# Reshaping a nanobody against a DUF951 protein

A proline, set between a histidine and a cysteine in a loop, marked the site addressed on this DUF951 domain-containing protein from Chloroflexota. Beside it lay a strand and a helix bearing charged residues. The binder was a 122-residue nanobody. All structures and binding outcomes here were computed, and none was measured.

Target sequence: MLPDLQLNDRLRLRKPHPCGSYEWTVVRLGADIGLECCKCKRRVLLTRRELSRRLKAILPQGEKNGQ

Starting nanobody: QVQLQESGGGLVQAGGSLRLSCAASGTTLSINIPGWYRQAPGKERELVASIFSDGSTNYADSVKGRFTISRDNAKNTVYLQMNSLKPEDTAVYYCAVLPFRGGYYYPEEQYWGQGTQVTVSS

Predicted structure:
């Protein structure tokens, strides 16, 4: 079960993006979750179930702590 | 309907070279992300190389400096030049394409070829 996500949360996934980065920023919330690769800035869309299976950690990230 | 057809695999001695090709139909490689993956027996499939629409590339650490991904947009074909091959490169190599639409790539909709065997003898 995913924790409550917020826009701009920083996530680490188990498998890398094709650019080699494991880290993502949440850029879209809804039925599906949009993530932007922190390295190449490309965006992927995952269902919440798919993200739950891929998620390794929610990373501590600077000033964007909205909850 | 997307089809990806790999070719160019085979048996080669260590230190040798092979060039893999993947011809695509039903998808546009200049827009989506083509890549090469490989799977050795008993191991998970792993990313080997990717090439993006802007020409930037990414490689697994184990193949950097030895493998080169390229594409020919006019032929809708992606290539993997494999040099200085090692026995640990032995695997089935898969062409894959990550679809792009509406500003997003869709990892769970990735298209896969049937694979081509590469065997590197010592």
């Amino acid at each position: 079960m995913l924790p409550d996500l917020q826009l701009n949360d920083r996530l680490r996934l188990r498998k890398p993006h094709p650019c080699g980065s494991y880290e993502w920023t949440v850029v879209r919330l809804g039925a599906d979750i949009g993530l932007e690769c922190c390295k190449c800035k490309r965006r992927v869309l995952l269902t919440r179930r798919e993200l739950s299976r891929r998620l390794k950690a929610i990373l501590p990230q600077g000033e964007k702590n909205g909850q | 309907q997307v089809q990806l057809q790999e070719s160019g695999g085979g048996l080669v001695q260590a230190g040798g070279s092979l060039r893999l090709s993947c011809a695509a139909s039903g998808t546009t490689l200049s827009i989506n992300i083509p890549g090469w993956y490989r799977q050795a027996p008993g191991k998970e499939r792993e990313l080997v190389a990717s090439i993006f629409s802007d020409g930037s590339t990414n490689y697994a650490d184990s193949v950097k400096g030895r493998f080169t991904i390229s594409r020919d947009n006019a032929k809708n074909t992606v290539y993997l030049q494999m040099n200085s091959l090692k026995p640990e490169d032995t695997a089935v190599y898969y062409c894959a394409v990550l679809p792009f639409r509406g500003g997003y790539y869709y990892p769970e909709e990735q298209y896969w070829g049937q694979g081509t065997q590469v065997t590197v003898s010592s």

Numbering runs sequentially along each chain and follows no antibody scheme. The nanobody's CDR2 faced the target's loop around P18, while CDR3 ran along the R42–L46 strand toward helix residues E50 and R54. Every swap was made in the nanobody and compared with the reference, the best design up to that point.

## Trial 1: Y104L

In CDR3, Y104 lay across the target's R43, V44 and L45. Leucine there sharply decreased predicted affinity, and no reliable bound structure emerged. It kept hydrophobic character but probably could not cover the strand as a broad ring did.

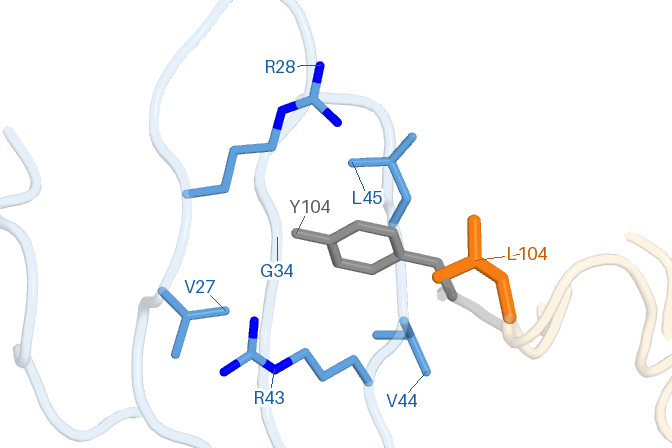
Y104L near target V27, R28, G34 and R43–L45, with the old side chain gray, the new one orange and target residues blue. Only one of the repeated predictions is pictured each time, with dashes for its possible hydrogen bonds; the text follows the consensus of the predictions, so the two can differ.

## Trial 2: Y105S

The neighboring Y105 rested against target R42 and made backbone-to-backbone hydrogen bonds with R43 and L45. Serine was predicted to destabilize the complex greatly, leaving its placement uncertain. Serine can make the same backbone bonds, so the missing side-chain reach was the likelier problem.

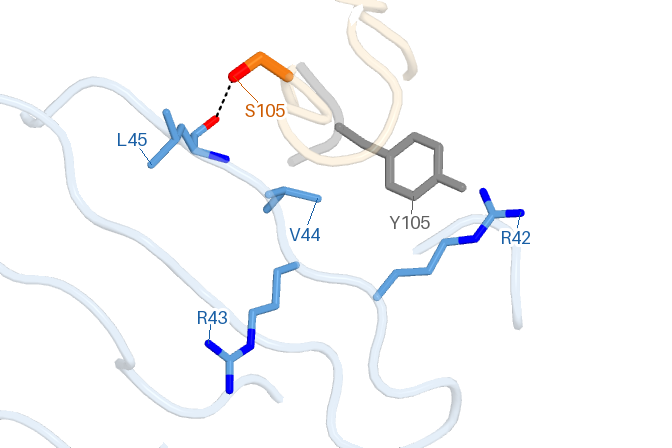
Y105S beside target R42, R43, V44 and L45.

## Trial 3: F52M and Y104T

F52 in CDR2 touched target H17, P18, C19 and R42, while Y104 covered the strand. Replacing both caused a large fall in predicted affinity. No dependable structure resulted, and the cost could not be divided between the two lost rings.

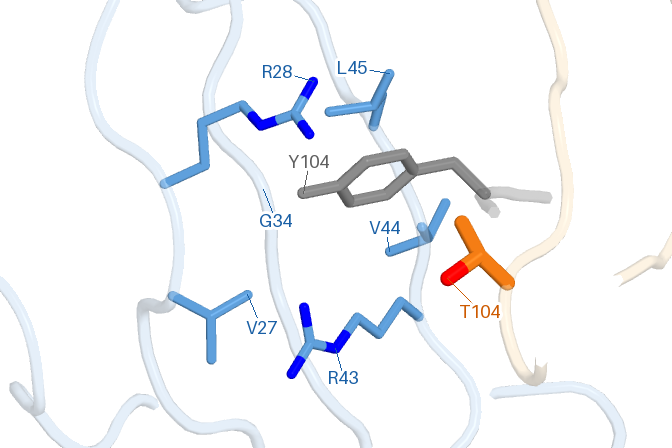
Y104T with target V27, R28, G34 and R43–L45.

## Trial 4: Y104E

Glutamate replaced the tyrosine lying over target R43–L45. Predicted affinity decreased steeply, and the binding geometry was unresolved. Any attraction to nearby arginines apparently failed to make up for the aromatic surface.

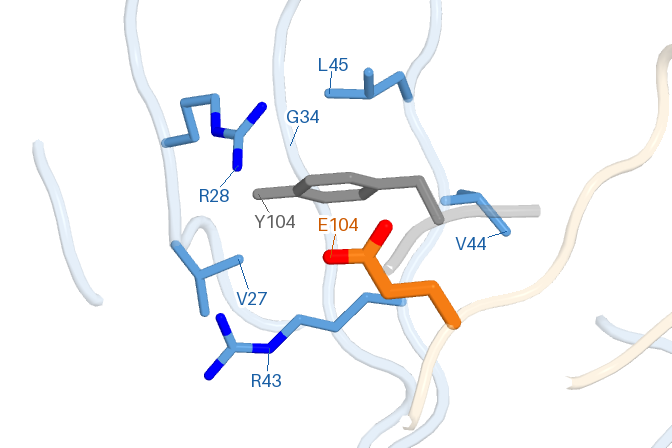
Y104E with target V27, R28, G34 and R43–L45.

## Trial 5: S50A

S50 in CDR2 touched target P18 and hydrogen-bonded to its backbone. Alanine was predicted to stabilize the complex, and this design became the reference. A50 lost the hydrogen bond but stayed against the proline. A methyl group may have suited that nonpolar ring, although the contacts alone did not explain the gain.

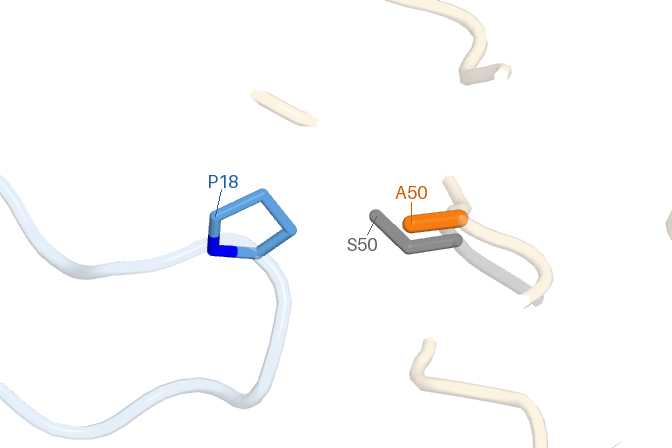
S50A next to target P18.

## Trial 6: N58Y and L98F

N58 in CDR2 hydrogen-bonded to the backbone of target P18 and touched P18 and C19. L98 in CDR3 also met P18. With both made aromatic, predicted affinity dropped heavily and no trustworthy complex was obtained. The added bulk may have crowded the loop, but either swap could have been responsible.

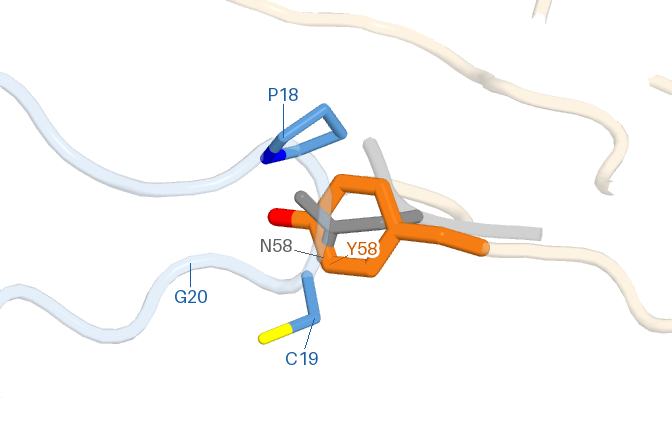
N58Y near target P18, C19 and G20.

## Trial 7: F52R and Y106G

F52 contacted target P18, C19 and R42, and Y106 in CDR3 leaned on L45. Together the swaps were predicted to be strongly destabilizing, and the nanobody could not be placed reliably. Arginine would bring positive charge near R42, while glycine would uncover L45 and loosen CDR3. Neither effect was isolated.

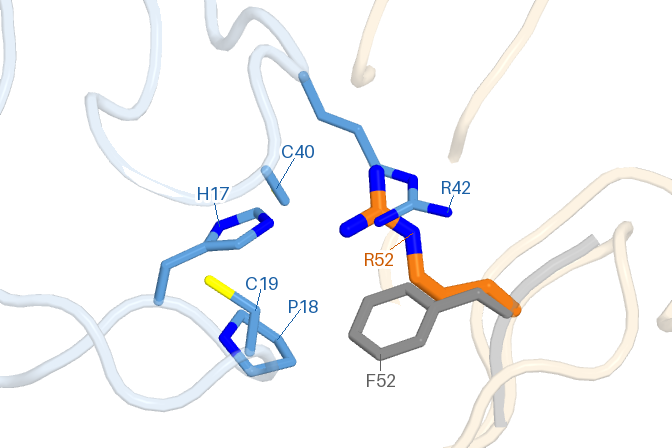
F52R laid onto the earlier design's pose, with target H17, P18, C19, C40 and R42.

## Trial 8: E108G

E108 in CDR3 formed salt bridges with target R53 and R54, but also pressed against the like-charged E50. Removing its side chain greatly increased predicted affinity, and the new reference carried S50A and E108G.

G108 only grazed target L46, E50 and R54. The backbone of the nanobody's P107 gained a hydrogen bond to R54, while N58 lost its packing against P18. Relief of repulsion and room for CDR3 to settle probably outweighed the salt bridges, which are often worth little when exposed to water.

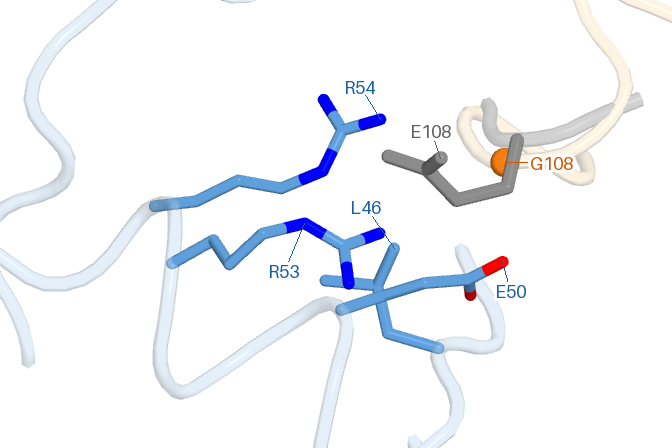
E108G with target L46, E50, R53 and R54.

## Trial 9: F52Y and Y105T

F52 sat against target P18, C19 and R42, while Y105 touched R42 and paired with the strand. The double swap lowered predicted affinity by a wide margin.

T105 kept the backbone pairing and added a hydrogen bond to the backbone of R43, but lost R42. Y52 touched only R42. The nanobody's I33 and A50 left P18, and N58 traded its hydrogen bond there for simple contact. A new bond from S56 to R42 apparently could not offset the looser hold on the loop.

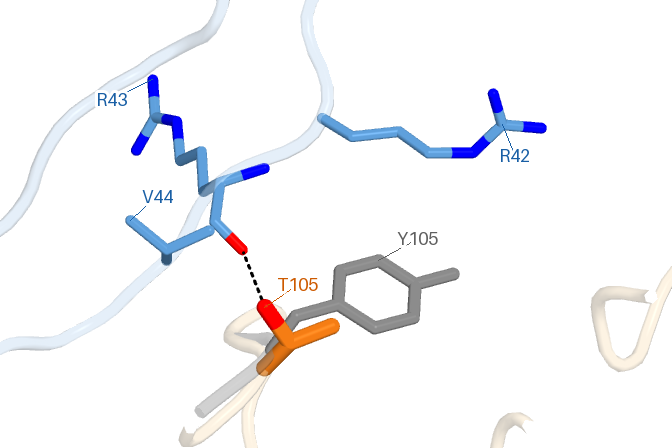
Y105T beside target R42, R43 and V44.

## Trial 10: G108Q

G108 had only glancing contact with target L46, E50 and R54. Glutamine decreased predicted affinity. It touched L46 and E50 and hydrogen-bonded to the backbone of L45, but the bond from the nanobody's P107 to R54 disappeared. Since glutamine is neutral, size or backbone freedom probably mattered here as well as charge.

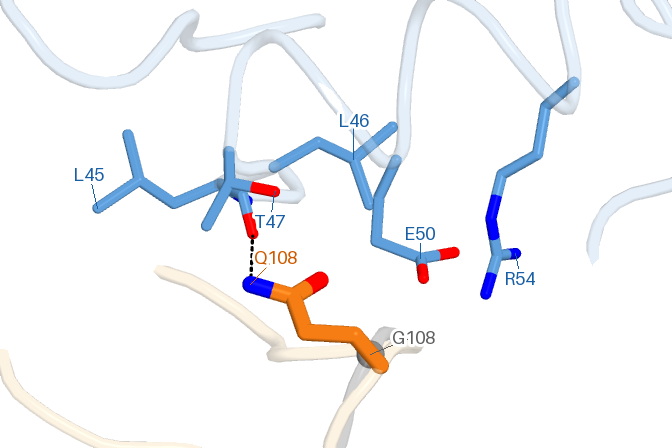
G108Q with target L45, L46, T47, E50 and R54.

## Trial 11: N58Y

N58, hydrogen-bonded to the backbone of target P18 and touching C19, was now swapped alone. Tyrosine was predicted to destabilize the complex substantially. It met C19 and G20 but lost the hydrogen bond. The nanobody also lost I33's contact with P18 and P107's bond to R54, suggesting that the ring shifted this design's overall fit.

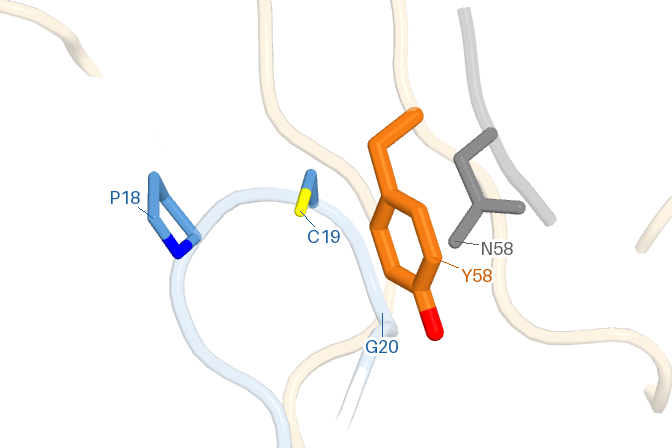
N58Y with target P18, C19 and G20.

## Trial 12: L98F

L98 lay against target P18. With phenylalanine in its place, predicted affinity fell sharply. F98 still touched P18, so the contacts offered no explanation, though a larger, stiffer side chain may have fitted poorly.

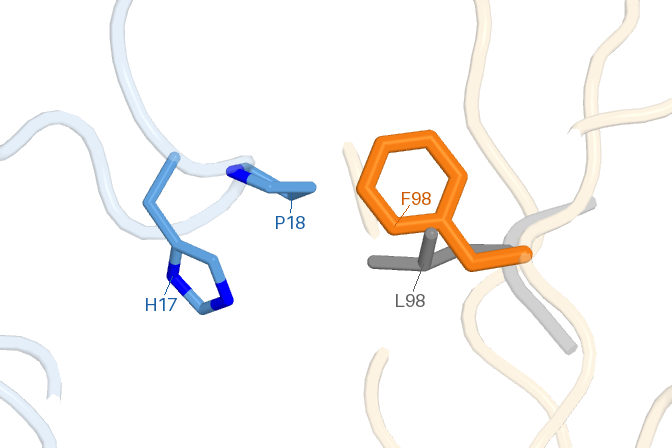
L98F near target H17 and P18.

## Trial 13: F52Y

This swap added only a hydroxyl to the ring contacting target P18, C19 and R42. A large decrease in predicted affinity followed.

Y52 kept R42 alone. The nanobody's I33 and A50 again left P18, and D54 lost its salt bridge to R42. New contacts from S56 to R42, N58 to P18 and Y104 to R28 suggested a shifted binder, perhaps because the hydroxyl did not fit against the loop. F52Y alone could therefore have accounted for trial 9.

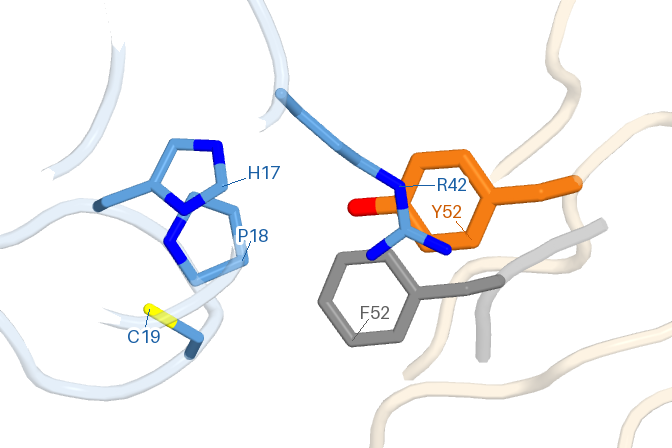
F52Y with target H17, P18, C19 and R42.

## Trial 14: A50S and Y105E

A50 touched target P18, while Y105 met R42 and paired with R43 and L45. The combination increased predicted affinity and became the reference, keeping G108.

S50 recovered its hydrogen bond to the P18 backbone, and F52 regained target H17. E105 preserved the strand pairing, touched H17, R42 and V44, and hydrogen-bonded to H17. Glutamate plausibly suited this basic neighborhood and had the reach that serine lacked. Serine at 50 had earlier fared worse than alanine, which pointed toward E105, but the swaps were not separated here.

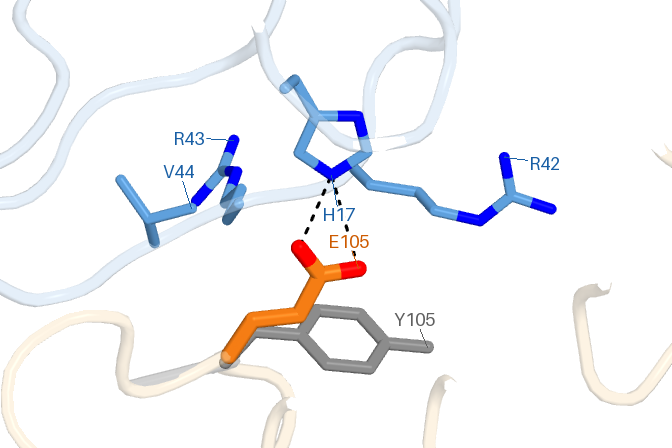
Y105E with target H17, R42, R43 and V44.

## Trial 15: Y104S

Y104 still spanned target R43–L45 in the new reference. Serine was predicted to destabilize the complex severely, and no credible arrangement was found. A small hydroxyl-bearing residue apparently could not stand in for the ring.

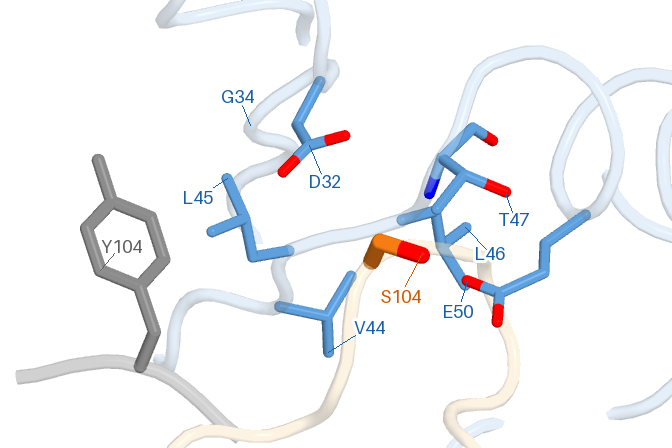
Y104S laid onto the earlier design's pose, with target D32, G34, V44–T47 and E50.

## Trial 16: S56I and E105Y

S56 in CDR2 just brushed target R42, while E105 engaged H17, R42 and V44 and paired with the strand. Predicted affinity decreased greatly. I56 made no consistent target contact, and Y105 kept R42 and the backbone pairing but lost H17 and V44. This supported a role for glutamate, although isoleucine may have carried its own cost.

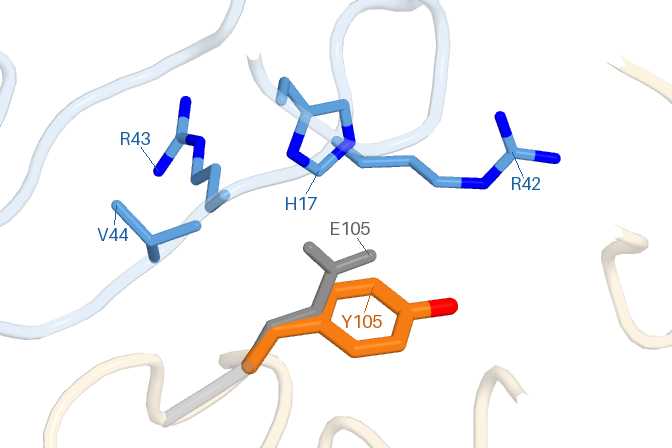
E105Y with target H17, R42, R43 and V44.

## Trial 17: N58Y

N58 still bonded to the backbone of target P18 and touched C19, now in a design carrying S50 and E105. Tyrosine left predicted affinity essentially unchanged, and the reference was retained.

Y58 gave up the hydrogen bond but lay along P18, C19 and G20, without the distant losses of trial 11. Perhaps S50 and E105 held the loop well enough to accommodate the ring. The same swap can behave differently once its neighbors change.

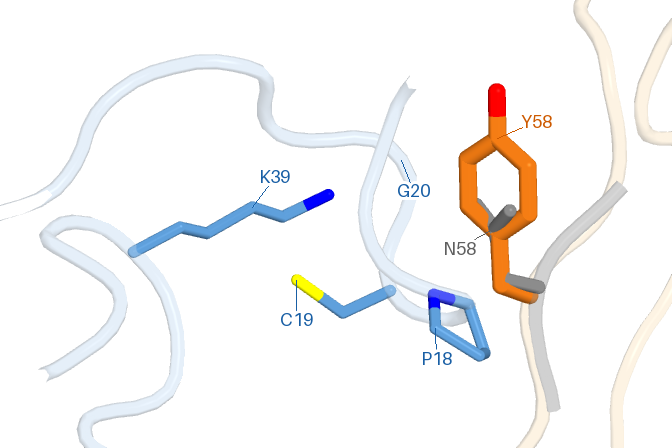
N58Y with target P18, C19, G20 and K39.

## Trial 18: Y104W and P107W

Y104 covered target R43–L45, and P107 touched V44 and L46 while its backbone bonded to R54. The two tryptophans were predicted to destabilize the complex.

W104 kept the strand and added V27, R28 and G34, while W107 spread to L13, H17 and W24. However, the backbone bond to R54 vanished, and the nanobody's E105 lost R42. Extra surface may not have repaid the loss of proline's rigid shape, though neither swap was tested alone.

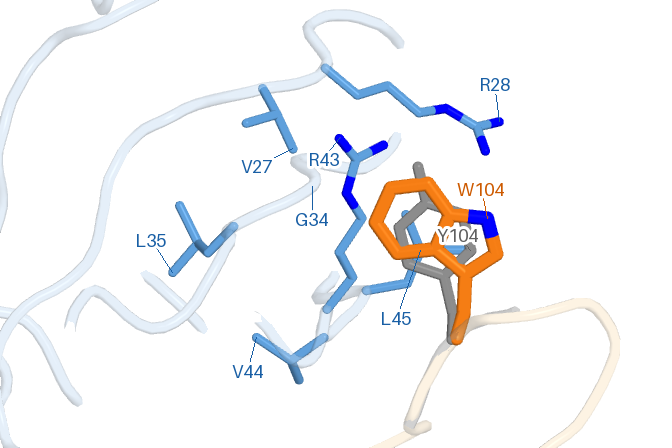
Y104W with target V27, R28, G34, L35 and R43–L45.

## Trial 19: G108F

G108 skimmed target L46, E50 and R54. Phenylalanine brought a steep decrease in predicted affinity. It pressed against those same residues, and the nanobody's P107 again lost its bond to R54. As with glutamate and glutamine, a side chain here seemed to keep CDR3 from settling against the helix.

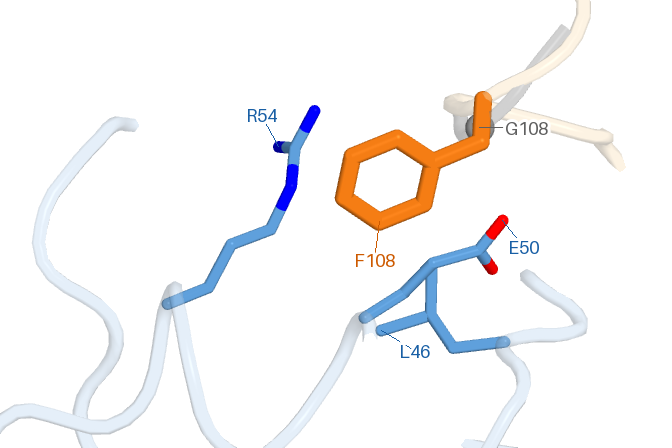
G108F with target L46, E50 and R54.

## The resulting design and what the target favors

The best design came from trial 14. It differed from the start only by Y105E and E108G, since position 50 had returned to serine. Its predicted affinity was far higher than the start's, and its interface was modelled with confidence.

Final nanobody: QVQLQESGGGLVQAGGSLRLSCAASGTTLSINIPGWYRQAPGKERELVASIFSDGSTNYADSVKGRFTISRDNAKNTVYLQMNSLKPEDTAVYYCAVLPFRGGYEYPGEQYWGQGTQVTVSS

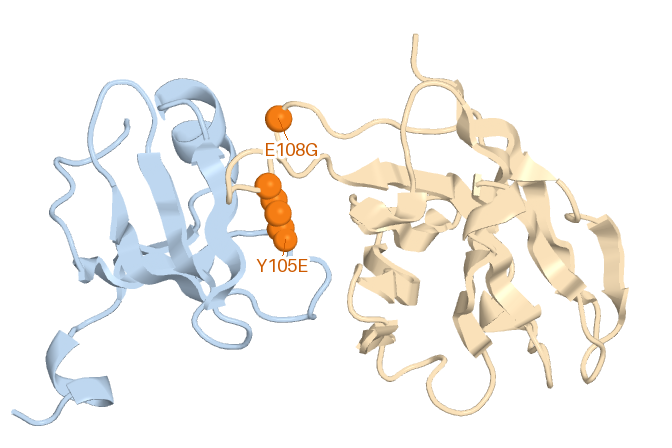
The final complex, with the target pale blue, the binder pale orange and side chains that differ from the start as orange spheres.

Around the target's P18, the predictions favored a close fit from the nanobody's F52, L98 and a small residue at 50, either serine or alanine. N58 supplied a hydrogen bond, and tyrosine there was at best neutral. The nanobody's I33 and L47 also lined this loop, while E44 and D54 formed salt bridges with target K15 and R42, though none of these was varied.

Along the target's R43–L45 strand, the predictions favored tyrosine at binder position 104 and backbone pairing at 105, ideally with a glutamate reaching target H17. Y106 and P107 covered target V44–L46 and were changed only alongside other swaps. Beside the target's E50 and R54, glycine was preferred at 108, apparently leaving P107 free to bond to R54.

The predictions argued against nonaromatic residues at 104, serine at 105, a ring hydroxyl at 52, phenylalanine at 98, and bulk or negative charge at 108.